Side-chain changes in a minibinder against SigE

Target, the ECF RNA polymerase sigma factor SigE from Planctomycetia: MSDTEPPDWSAVIHQHAERVFRIAYRILGSVHDAEDVSQEVFTEAMSVHRSGMVRTWTGLMVRLATVRALDRLRRNQGRPGALPNGDFTPSPEPQPDQELIATELATWLRGEIESLPTQQAAIFSLAYFEQLSRNEIATALDVSPEAVSTTLYKARKRLSSRLAVIQGEKS

Starting minibinder, 78 residues: MSDFDDDEDDDEEEEEELEELREELFRAARRFERMLEDDNSDEDEIIEALVKIYLLYVELPMRKDKVSRARAERFRRR

This is the structural model for those sequences.
């Protein structure tokens, strides 16, 4: 029987669209990519609903947005045009020195996230970009709170170690 | 009626918010650099400072676009 009434998808999309886009945008840094991921998330949410596997809409949207954005981030890594050739188009506007430093650090951090296994990158992104609690992350990703804590510890150690190498090279 | 055109106030608010975001980014970047120079800085604090810079940085393009859209909407209403 296909007789289970679907939710009002217009209302579901309206309620969650901003969060889904924000999660994807913070990982990808591209409006177009974040919009593409948002469409994928809602399409997949409809499929998950039909299979009866939705526990909560918020948890589902958080998980799908995060995982699909990370998948997109990895596919962009080697693509021509994902980021334009290195100096895409030199900005005619002068940039303050601090914006240049922020560009380098942000690019570096995104690359580090890209290099993590998907679950570890998802846990890191939800903890630091979305400021979800340990229990909220555990629920959204269907992992134990202890796994969340262990993963965050490892991710922090990795990032700190790699930052120290970069700092030593600049000296 | 021209004395009560609220559209000009929207542009100014968006521009002020963008300027505040830039100032916050400058302060965050300076703080992060000083933390890296301090051998006693805590690892968790360093990561949090880096993430703050990242989040401010990715917000800049969207805030700039918001300013541009507010000005375009005001022009269309005239």
């Amino acid at each position: 029987m296909s007789d289970t009434e679907p939710p009002d998808w217009s209302a579901v999309i309206h309620q969650h669209a901003e969060r889904v886009f924000r999660i994807a945008y913070r990982i990808l840094g591209s409006v177009h990519d974040a919009e593409d991921v948002s469409q994928e998330v809602f399409t997949e949410a409809m499929s998950v609903h039909r299979s009866g596997m939705v526990r909560t809409w918020t948890g589902l949207m958080v998980r799908l947005a995060t995982v699909r954005a990370l998948d997109r981030l990895r596919r962009n890594q080697g693509r021509p045009g994902a980021l334009p050739n290195g100096d895409f188009t030199p900005s005619p506007e002068p940039q303050p020195d601090q914006e240049l430093i922020a560009t380098e650090l942000a690019t570096w951090l995104r690359g580090e996230i890209e290099s993590l296994p998907t679950q570890q990158a998802a846990i890191f992104s939800l903890a630091y970009f979305e400021q979800l609690s340990r229990n909220e992350i555990a629920t959204a990703l269907d992992v134990s709170p202890e796994a969340v804590s262990t993963t965050l510890y490892k991710a922090r150690k990795r990032l700190s170690s790699r930052l120290a190498v970069i700092q030593g090279e600049k000296s | 009626m021209s004395d009560f055109d609220d559209d000009e106030d929207d542009d100014e608010e968006e521009e002020e918010e963008l300027e505040e975001l830039r100032e916050e980014l400058f302060r965050a970047a300076r703080r992060f650099e000083r933390m890296l120079e301090d051998d006693n800085s805590d690892e968790d604090e360093i990561i949090e400072a880096l993430v703050k810079i990242y989040l401010l940085y990715v917000e800049l393009p969207m805030r700039k676009d918001k300013v541009s859209r507010a000005r375009a909407e005001r022009f269309r209403r005239r």

Two binder helices lay against a mostly helical site that included target Tyr25 and Arg26, the stretch from Gln98 to Arg110, Tyr128 and Phe129, and Arg156 to Gln167. All structures and effects on binding were computed, and nothing was tested at the bench. Below, substituted residues belong to the binder and the residues they touch to the target.

The first step combined p.Phe32Met, p.Leu50Tyr and p.Val58Phe. Phe32 had rested on Leu105 and Leu163, Leu50 on Leu105, Trp108 and Leu109, and Val58 on Tyr25. The result was a much poorer predicted binder. Met32 only grazed its partners, while Tyr50 and Phe58 added contacts. Crowding by the new rings or weaker packing at 32 may have been responsible.

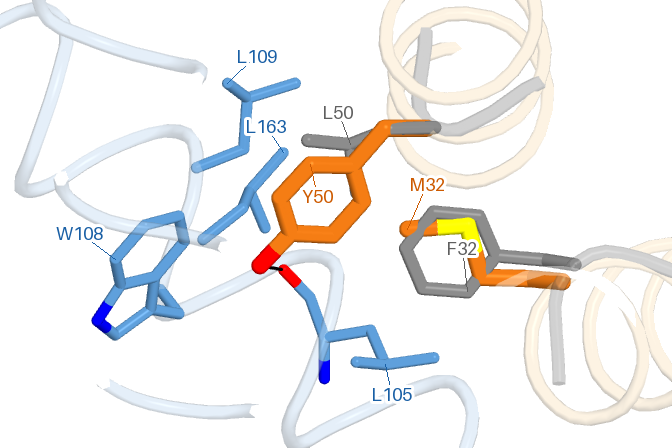
p.Leu50Tyr and p.Phe32Met near target Leu105, Trp108, Leu109 and Leu163, with old side chains gray, new ones orange and target residues blue. These views use one predicted model apiece and draw its polar contacts as dashes; some don't hold up in repeat predictions, and the text doesn't count them.

Next came p.Tyr54Phe, p.Tyr57His and p.Met62Tyr. Tyr54 had lain against Arg26, Ala106, Leu109, Arg110 and Phe129, hydrogen-bonding to both arginines. Tyr57 had covered Ala102, Thr103 and Ala106, and Met62 had met Phe21 and Tyr25. The set was predicted to be harmless but was not adopted. Phe54 kept the packing without the hydrogen bonds, suggesting a dispensable hydroxyl. His57 bonded to Thr103, and Tyr62 reached Val31.

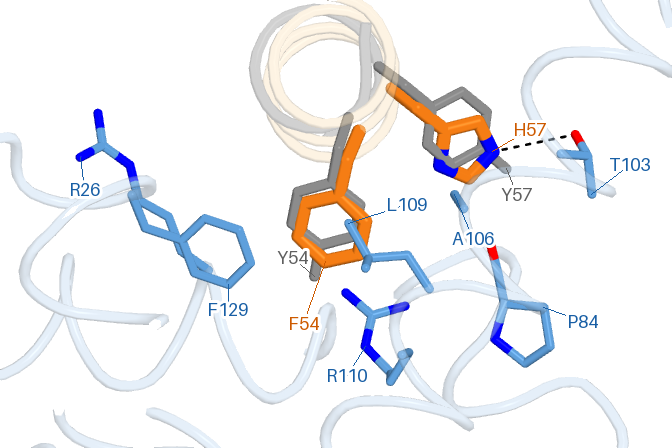
p.Tyr54Phe and p.Tyr57His near target Arg26, Thr103, Ala106 and Arg110.

With p.Leu25Glu, p.Glu33Ser and p.Met62Thr, the affected contacts were Leu25 on Ala102, Glu33 faintly on Ile101, and Met62 on Phe21 and Tyr25. This was predicted to be harmful. Thr62 hydrogen-bonded to Tyr25 but gave up the aromatic packing, and Glu25 put a charge beside a nonpolar alanine. Either could have cost binding.

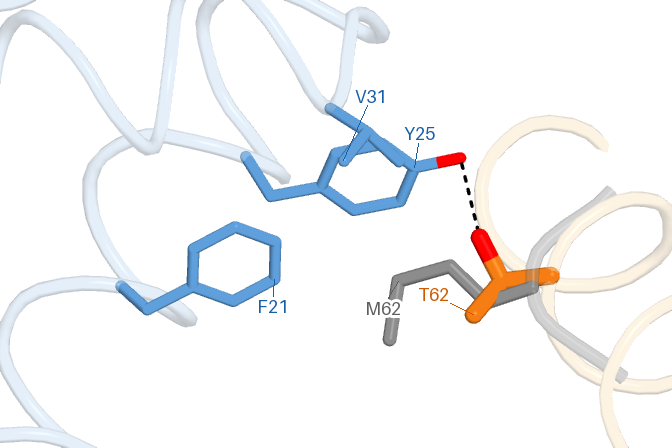
p.Met62Thr near target Phe21, Tyr25 and Val31.

Phe26 had spanned Pro96, Gln98 and Glu99, while Glu33 and Glu48 only brushed Ile101 and Tyr128. Introducing p.Phe26Gln, p.Glu33Arg and p.Glu48Asp left predicted binding about unchanged, and the parent sequence stayed. Gln26 retained only Gln98, so the ring's wider reach apparently mattered little.

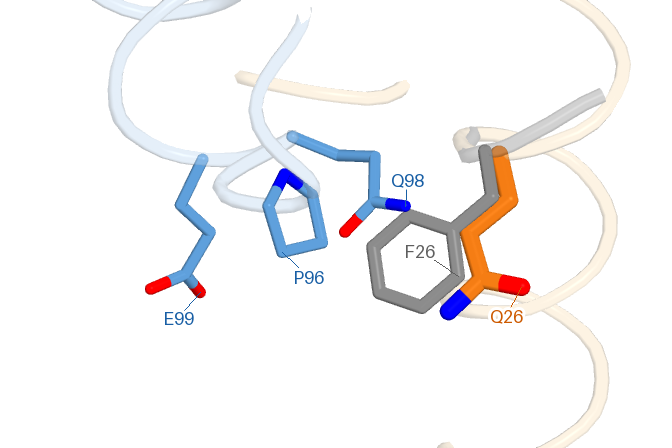
p.Phe26Gln near target Pro96, Gln98 and Glu99.

The substitutions p.Phe26Ile and p.Tyr54Phe, which revisited those two rings, came with p.Leu36Lys, where the leucine had made a backbone hydrogen bond to Gln167. They were predicted to be harmless and were not kept. Ile26 touched only Gln98, Lys36 leaned on Gln167, and Phe54 again preserved the tyrosine's packing.

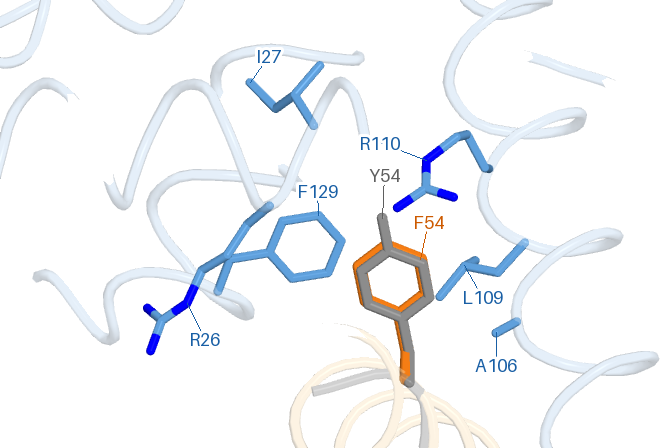
p.Tyr54Phe near target Arg26, Leu109, Arg110 and Phe129.

The following step made p.Ala29Val, p.Val58Leu and p.Pro61Met. Ala29 had scarcely reached Gln98, Val58 had sat on Tyr25, and Pro61 had skimmed it. This better predicted binder became the parent sequence. Val29 settled on Ile101, Leu58 extended to Arg26, and binder Lys64 gained a salt bridge to Glu99. Met61 still made little contact. Slightly larger side chains may have filled gaps, and removing proline may have steadied the helix.

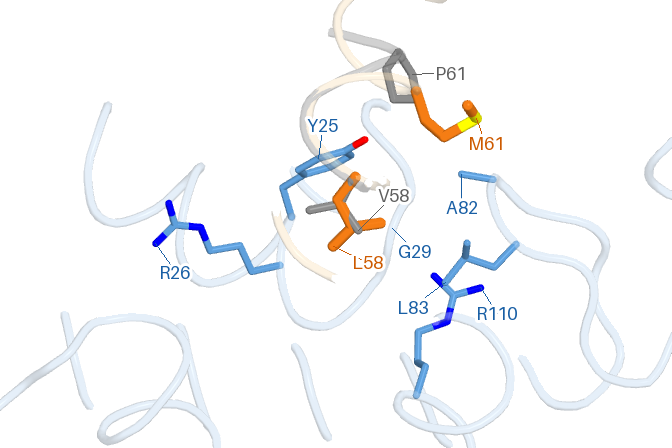
p.Val58Leu and p.Pro61Met near target Tyr25 and Arg26.

Then came p.Leu36Tyr, p.Ile53Val and p.Asp65Tyr. Leu36 now rested on Gln167 and Ile53 on Ala102 and Leu105, while Asp65 hardly met Val31. Predicted to be helpful, all three entered the parent sequence. Tyr36 lay against Leu163 and Gln167 and hydrogen-bonded to their backbones, Tyr65 covered Val31, and Val53 kept the same partners. The rings plausibly extended the interface at both ends, though neither was tried alone.

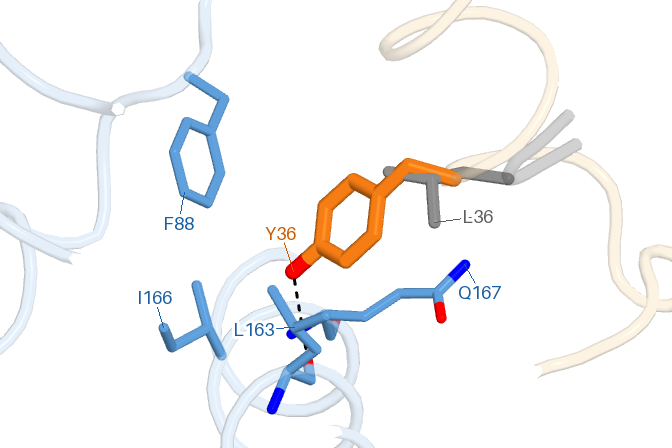
p.Leu36Tyr near target Leu163, Ile166 and Gln167.

Another step joined p.Phe32Tyr, p.Val51Gln and p.Tyr54Ile. Phe32 had touched Leu105, Val51 had nestled among Phe124, Tyr128 and Phe129, and Tyr54 had bridged from Arg26 to Phe129. The trio was predicted to be very harmful. Tyr32 added contacts, but Gln51 kept only Tyr128, and Ile54 lost Arg26, Arg110 and Phe129. Thinner coverage of the target's aromatic patch was a likely cause.

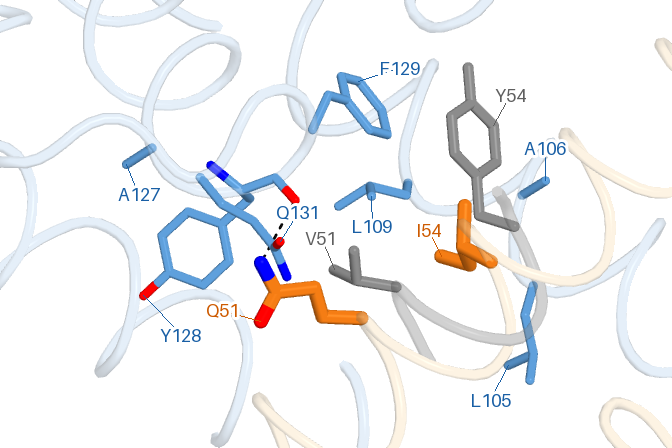
p.Tyr54Ile and p.Val51Gln near target Leu109, Tyr128 and Phe129.

The substitution p.Phe32Tyr, over Leu105, returned with p.Tyr57His, over Ala102, Thr103 and Ala106, and p.Lys64Arg, at the Glu99 salt bridge. Predicted binding held level, and the parent sequence remained. All three kept their partners, with His57 adding a hydrogen bond to Thr103. This made Tyr32 an unlikely source of the previous loss.

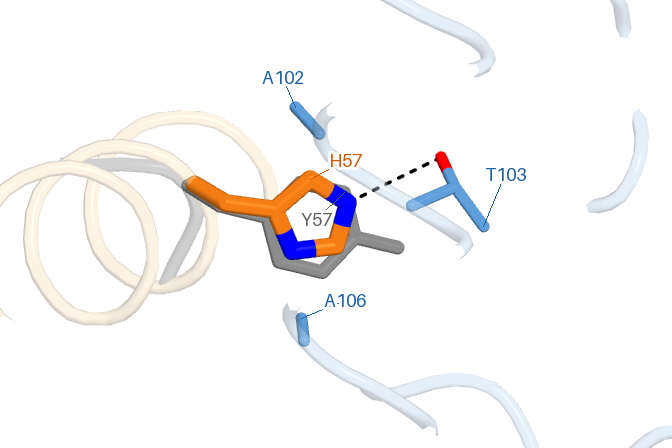
p.Tyr57His near target Ala102, Thr103 and Ala106.

Next, p.Leu50Gln, p.Tyr54Gln and p.Leu60Ile replaced the leucine set among Leu105, Trp108, Leu109 and Leu163, the tyrosine spanning Arg26 to Phe129, and a leucine grazing Glu99. A far poorer predicted binder emerged. Gln50 held only Trp108, Gln54 lost both arginines, and Ile60 had no stable contact. Polar amides probably suited this greasy surface badly, since burying them costs their hydrogen bonds to water.

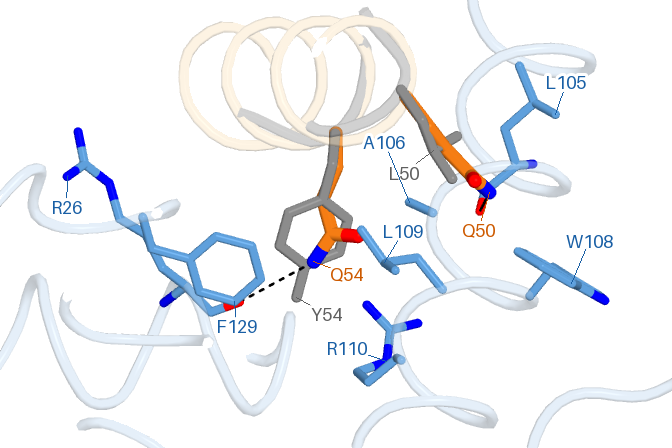
p.Tyr54Gln and p.Leu50Gln near target Leu105, Trp108, Leu109 and Phe129.

The pair p.Phe32Tyr and p.Lys64Arg, facing Leu105 and Glu99, was then tried with p.Lys66Val, whose lysine had no lasting partner. The combination was predicted to be harmless and was set aside. Ring packing and salt bridge survived, and Val66 stayed clear of the target, consistent with the lack of change.

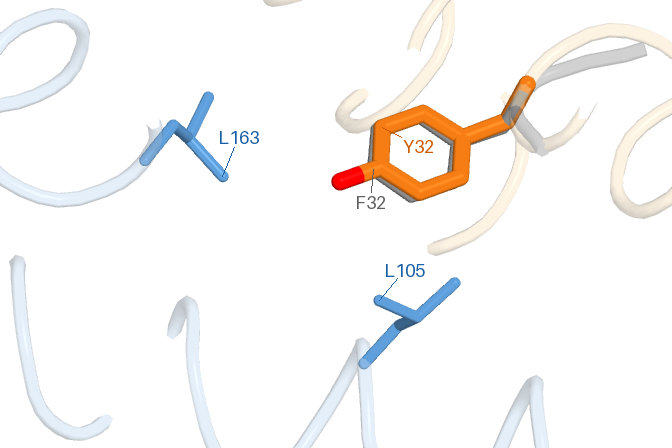
p.Phe32Tyr near target Leu105 and Leu163.

The same p.Phe32Tyr and p.Lys64Arg accompanied p.Arg30Asp, where the arginine had just reached Gln98. This was neither a better nor a poorer predicted binder, so the parent sequence stood. Asp30 hydrogen-bonded to Gln98, but such a bond at an interface edge may merely replace one to water.

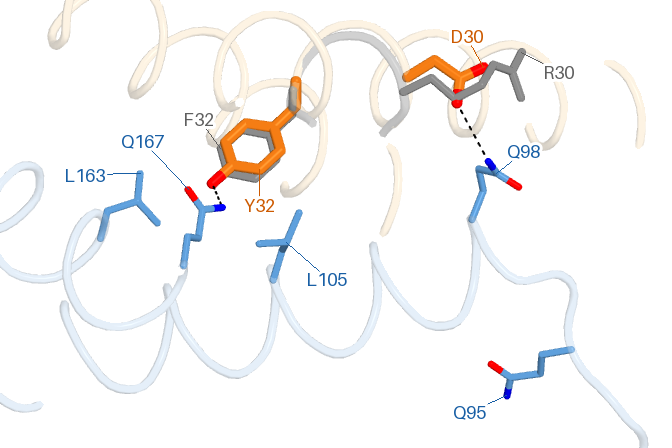
p.Phe32Tyr and p.Arg30Asp near target Gln98 and Leu105.

In the step with p.Phe26Ile, p.Met62Tyr and p.Ser68Gly, Phe26 had touched Gln98 and Glu99, Met62 had met Phe21, Tyr25 and Val31, and Ser68 had no steady partner. The changes were predicted to be harmless and went no further. Ile26 lost Glu99, while Tyr62 reproduced the methionine's contacts, suggesting that either long side chain could serve.

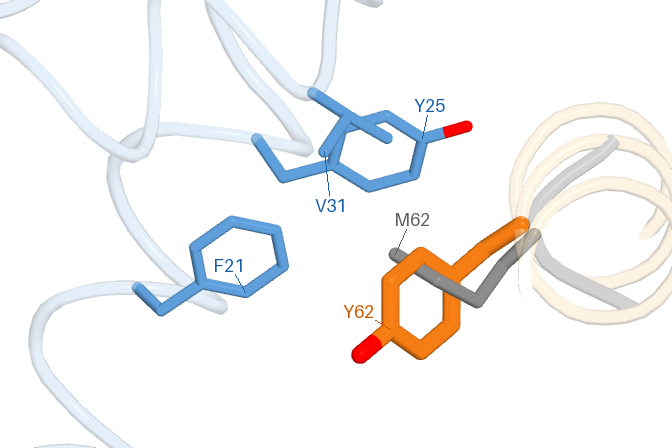
p.Met62Tyr near target Phe21, Tyr25 and Val31.

The substitutions p.Leu25Phe, p.Glu43Val and p.Tyr65Ser altered packing on Ala102, a salt bridge to Lys157 and packing on Val31, respectively. They gave a poorer predicted binder. Phe25 added Gln98 and Glu99, but Val43 lost the salt bridge, Ser65 left Val31, and binder Arg22 lost its pairing with Glu99. Those losses may have outweighed the larger ring's reach.

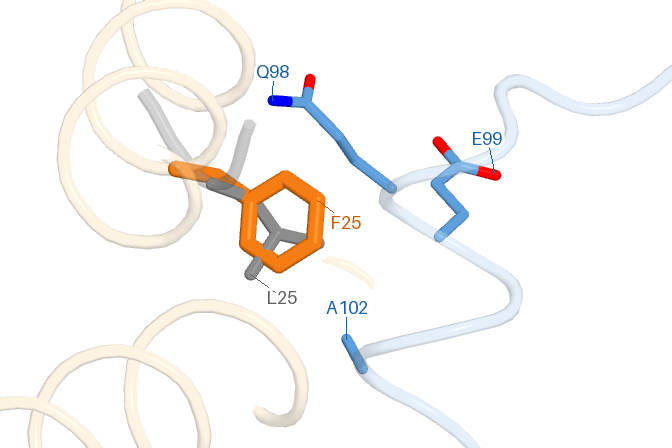
p.Leu25Phe near target Gln98, Glu99 and Ala102.

Leu55 had lain on Arg26 and Phe129, Leu58 on Tyr25 and Arg26, and Tyr65 on Val31. Making p.Leu55Glu, p.Leu58Met and p.Tyr65Phe was predicted to be harmful. The packing partners remained and Phe65 added Phe88, but position 58 lost its backbone hydrogen bond to Tyr25, and binder Tyr36 lost backbone bonds too. A charge against Phe129 may have been costly, though the contacts did not single out a cause.

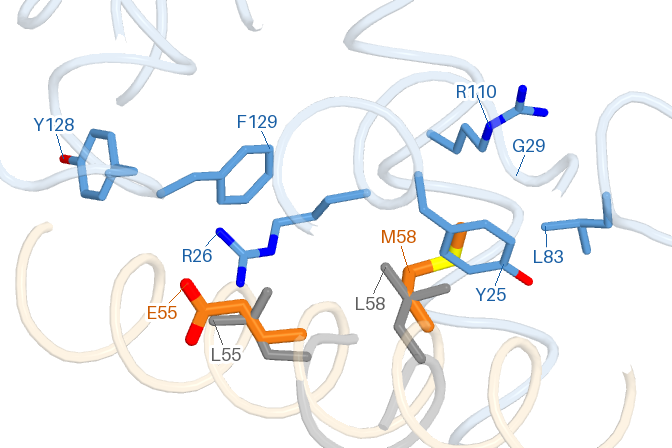
p.Leu58Met and p.Leu55Glu near target Tyr25, Arg26 and Phe129.

The best design, a better predicted binder than the start with a confidently modelled interface, carried p.Ala29Val, p.Leu36Tyr, p.Ile53Val, p.Val58Leu, p.Pro61Met and p.Asp65Tyr: MSDFDDDEDDDEEEEEELEELREELFRAVRRFERMYEDDNSDEDEIIEALVKVYLLYLELMMRKYKVSRARAERFRRR

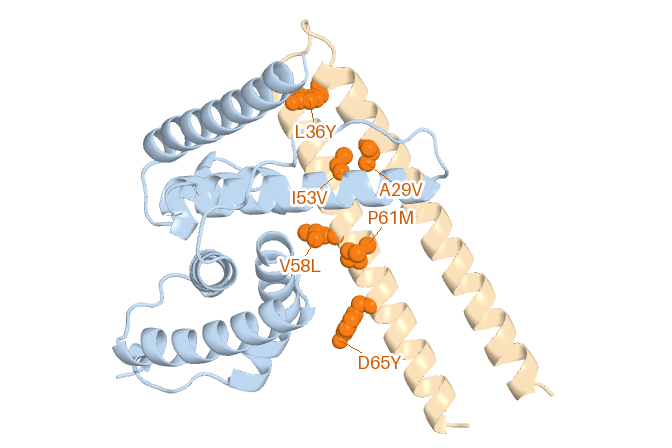
The final complex, with the target pale blue, the binder pale orange and side chains that differ from the start as orange spheres.

Since substitutions came in groups, preferences at single positions remained inferences. The predictions favored a nonpolar core of binder Leu50, Val51 and Leu55, plus tyrosine or phenylalanine at 54, against target Leu105, Trp108, Leu109, Tyr128 and Phe129. Around it they favored binder Val29 on target Ile101, Leu58 and a long side chain at 62 on target Tyr25, and tyrosines at 36 and 65 on target Gln167 and Val31. Binder Leu25 and the acidic Glu43, facing target Lys157, seemed worth keeping. Binder position 32 accepted either phenylalanine or tyrosine, 57 accepted histidine, and 26 was permissive. The predictions disfavored sets that put polar side chains in the core, removed the ring at 54, shortened 62 or brought rings to 50 and 58, even when new hydrogen bonds appeared.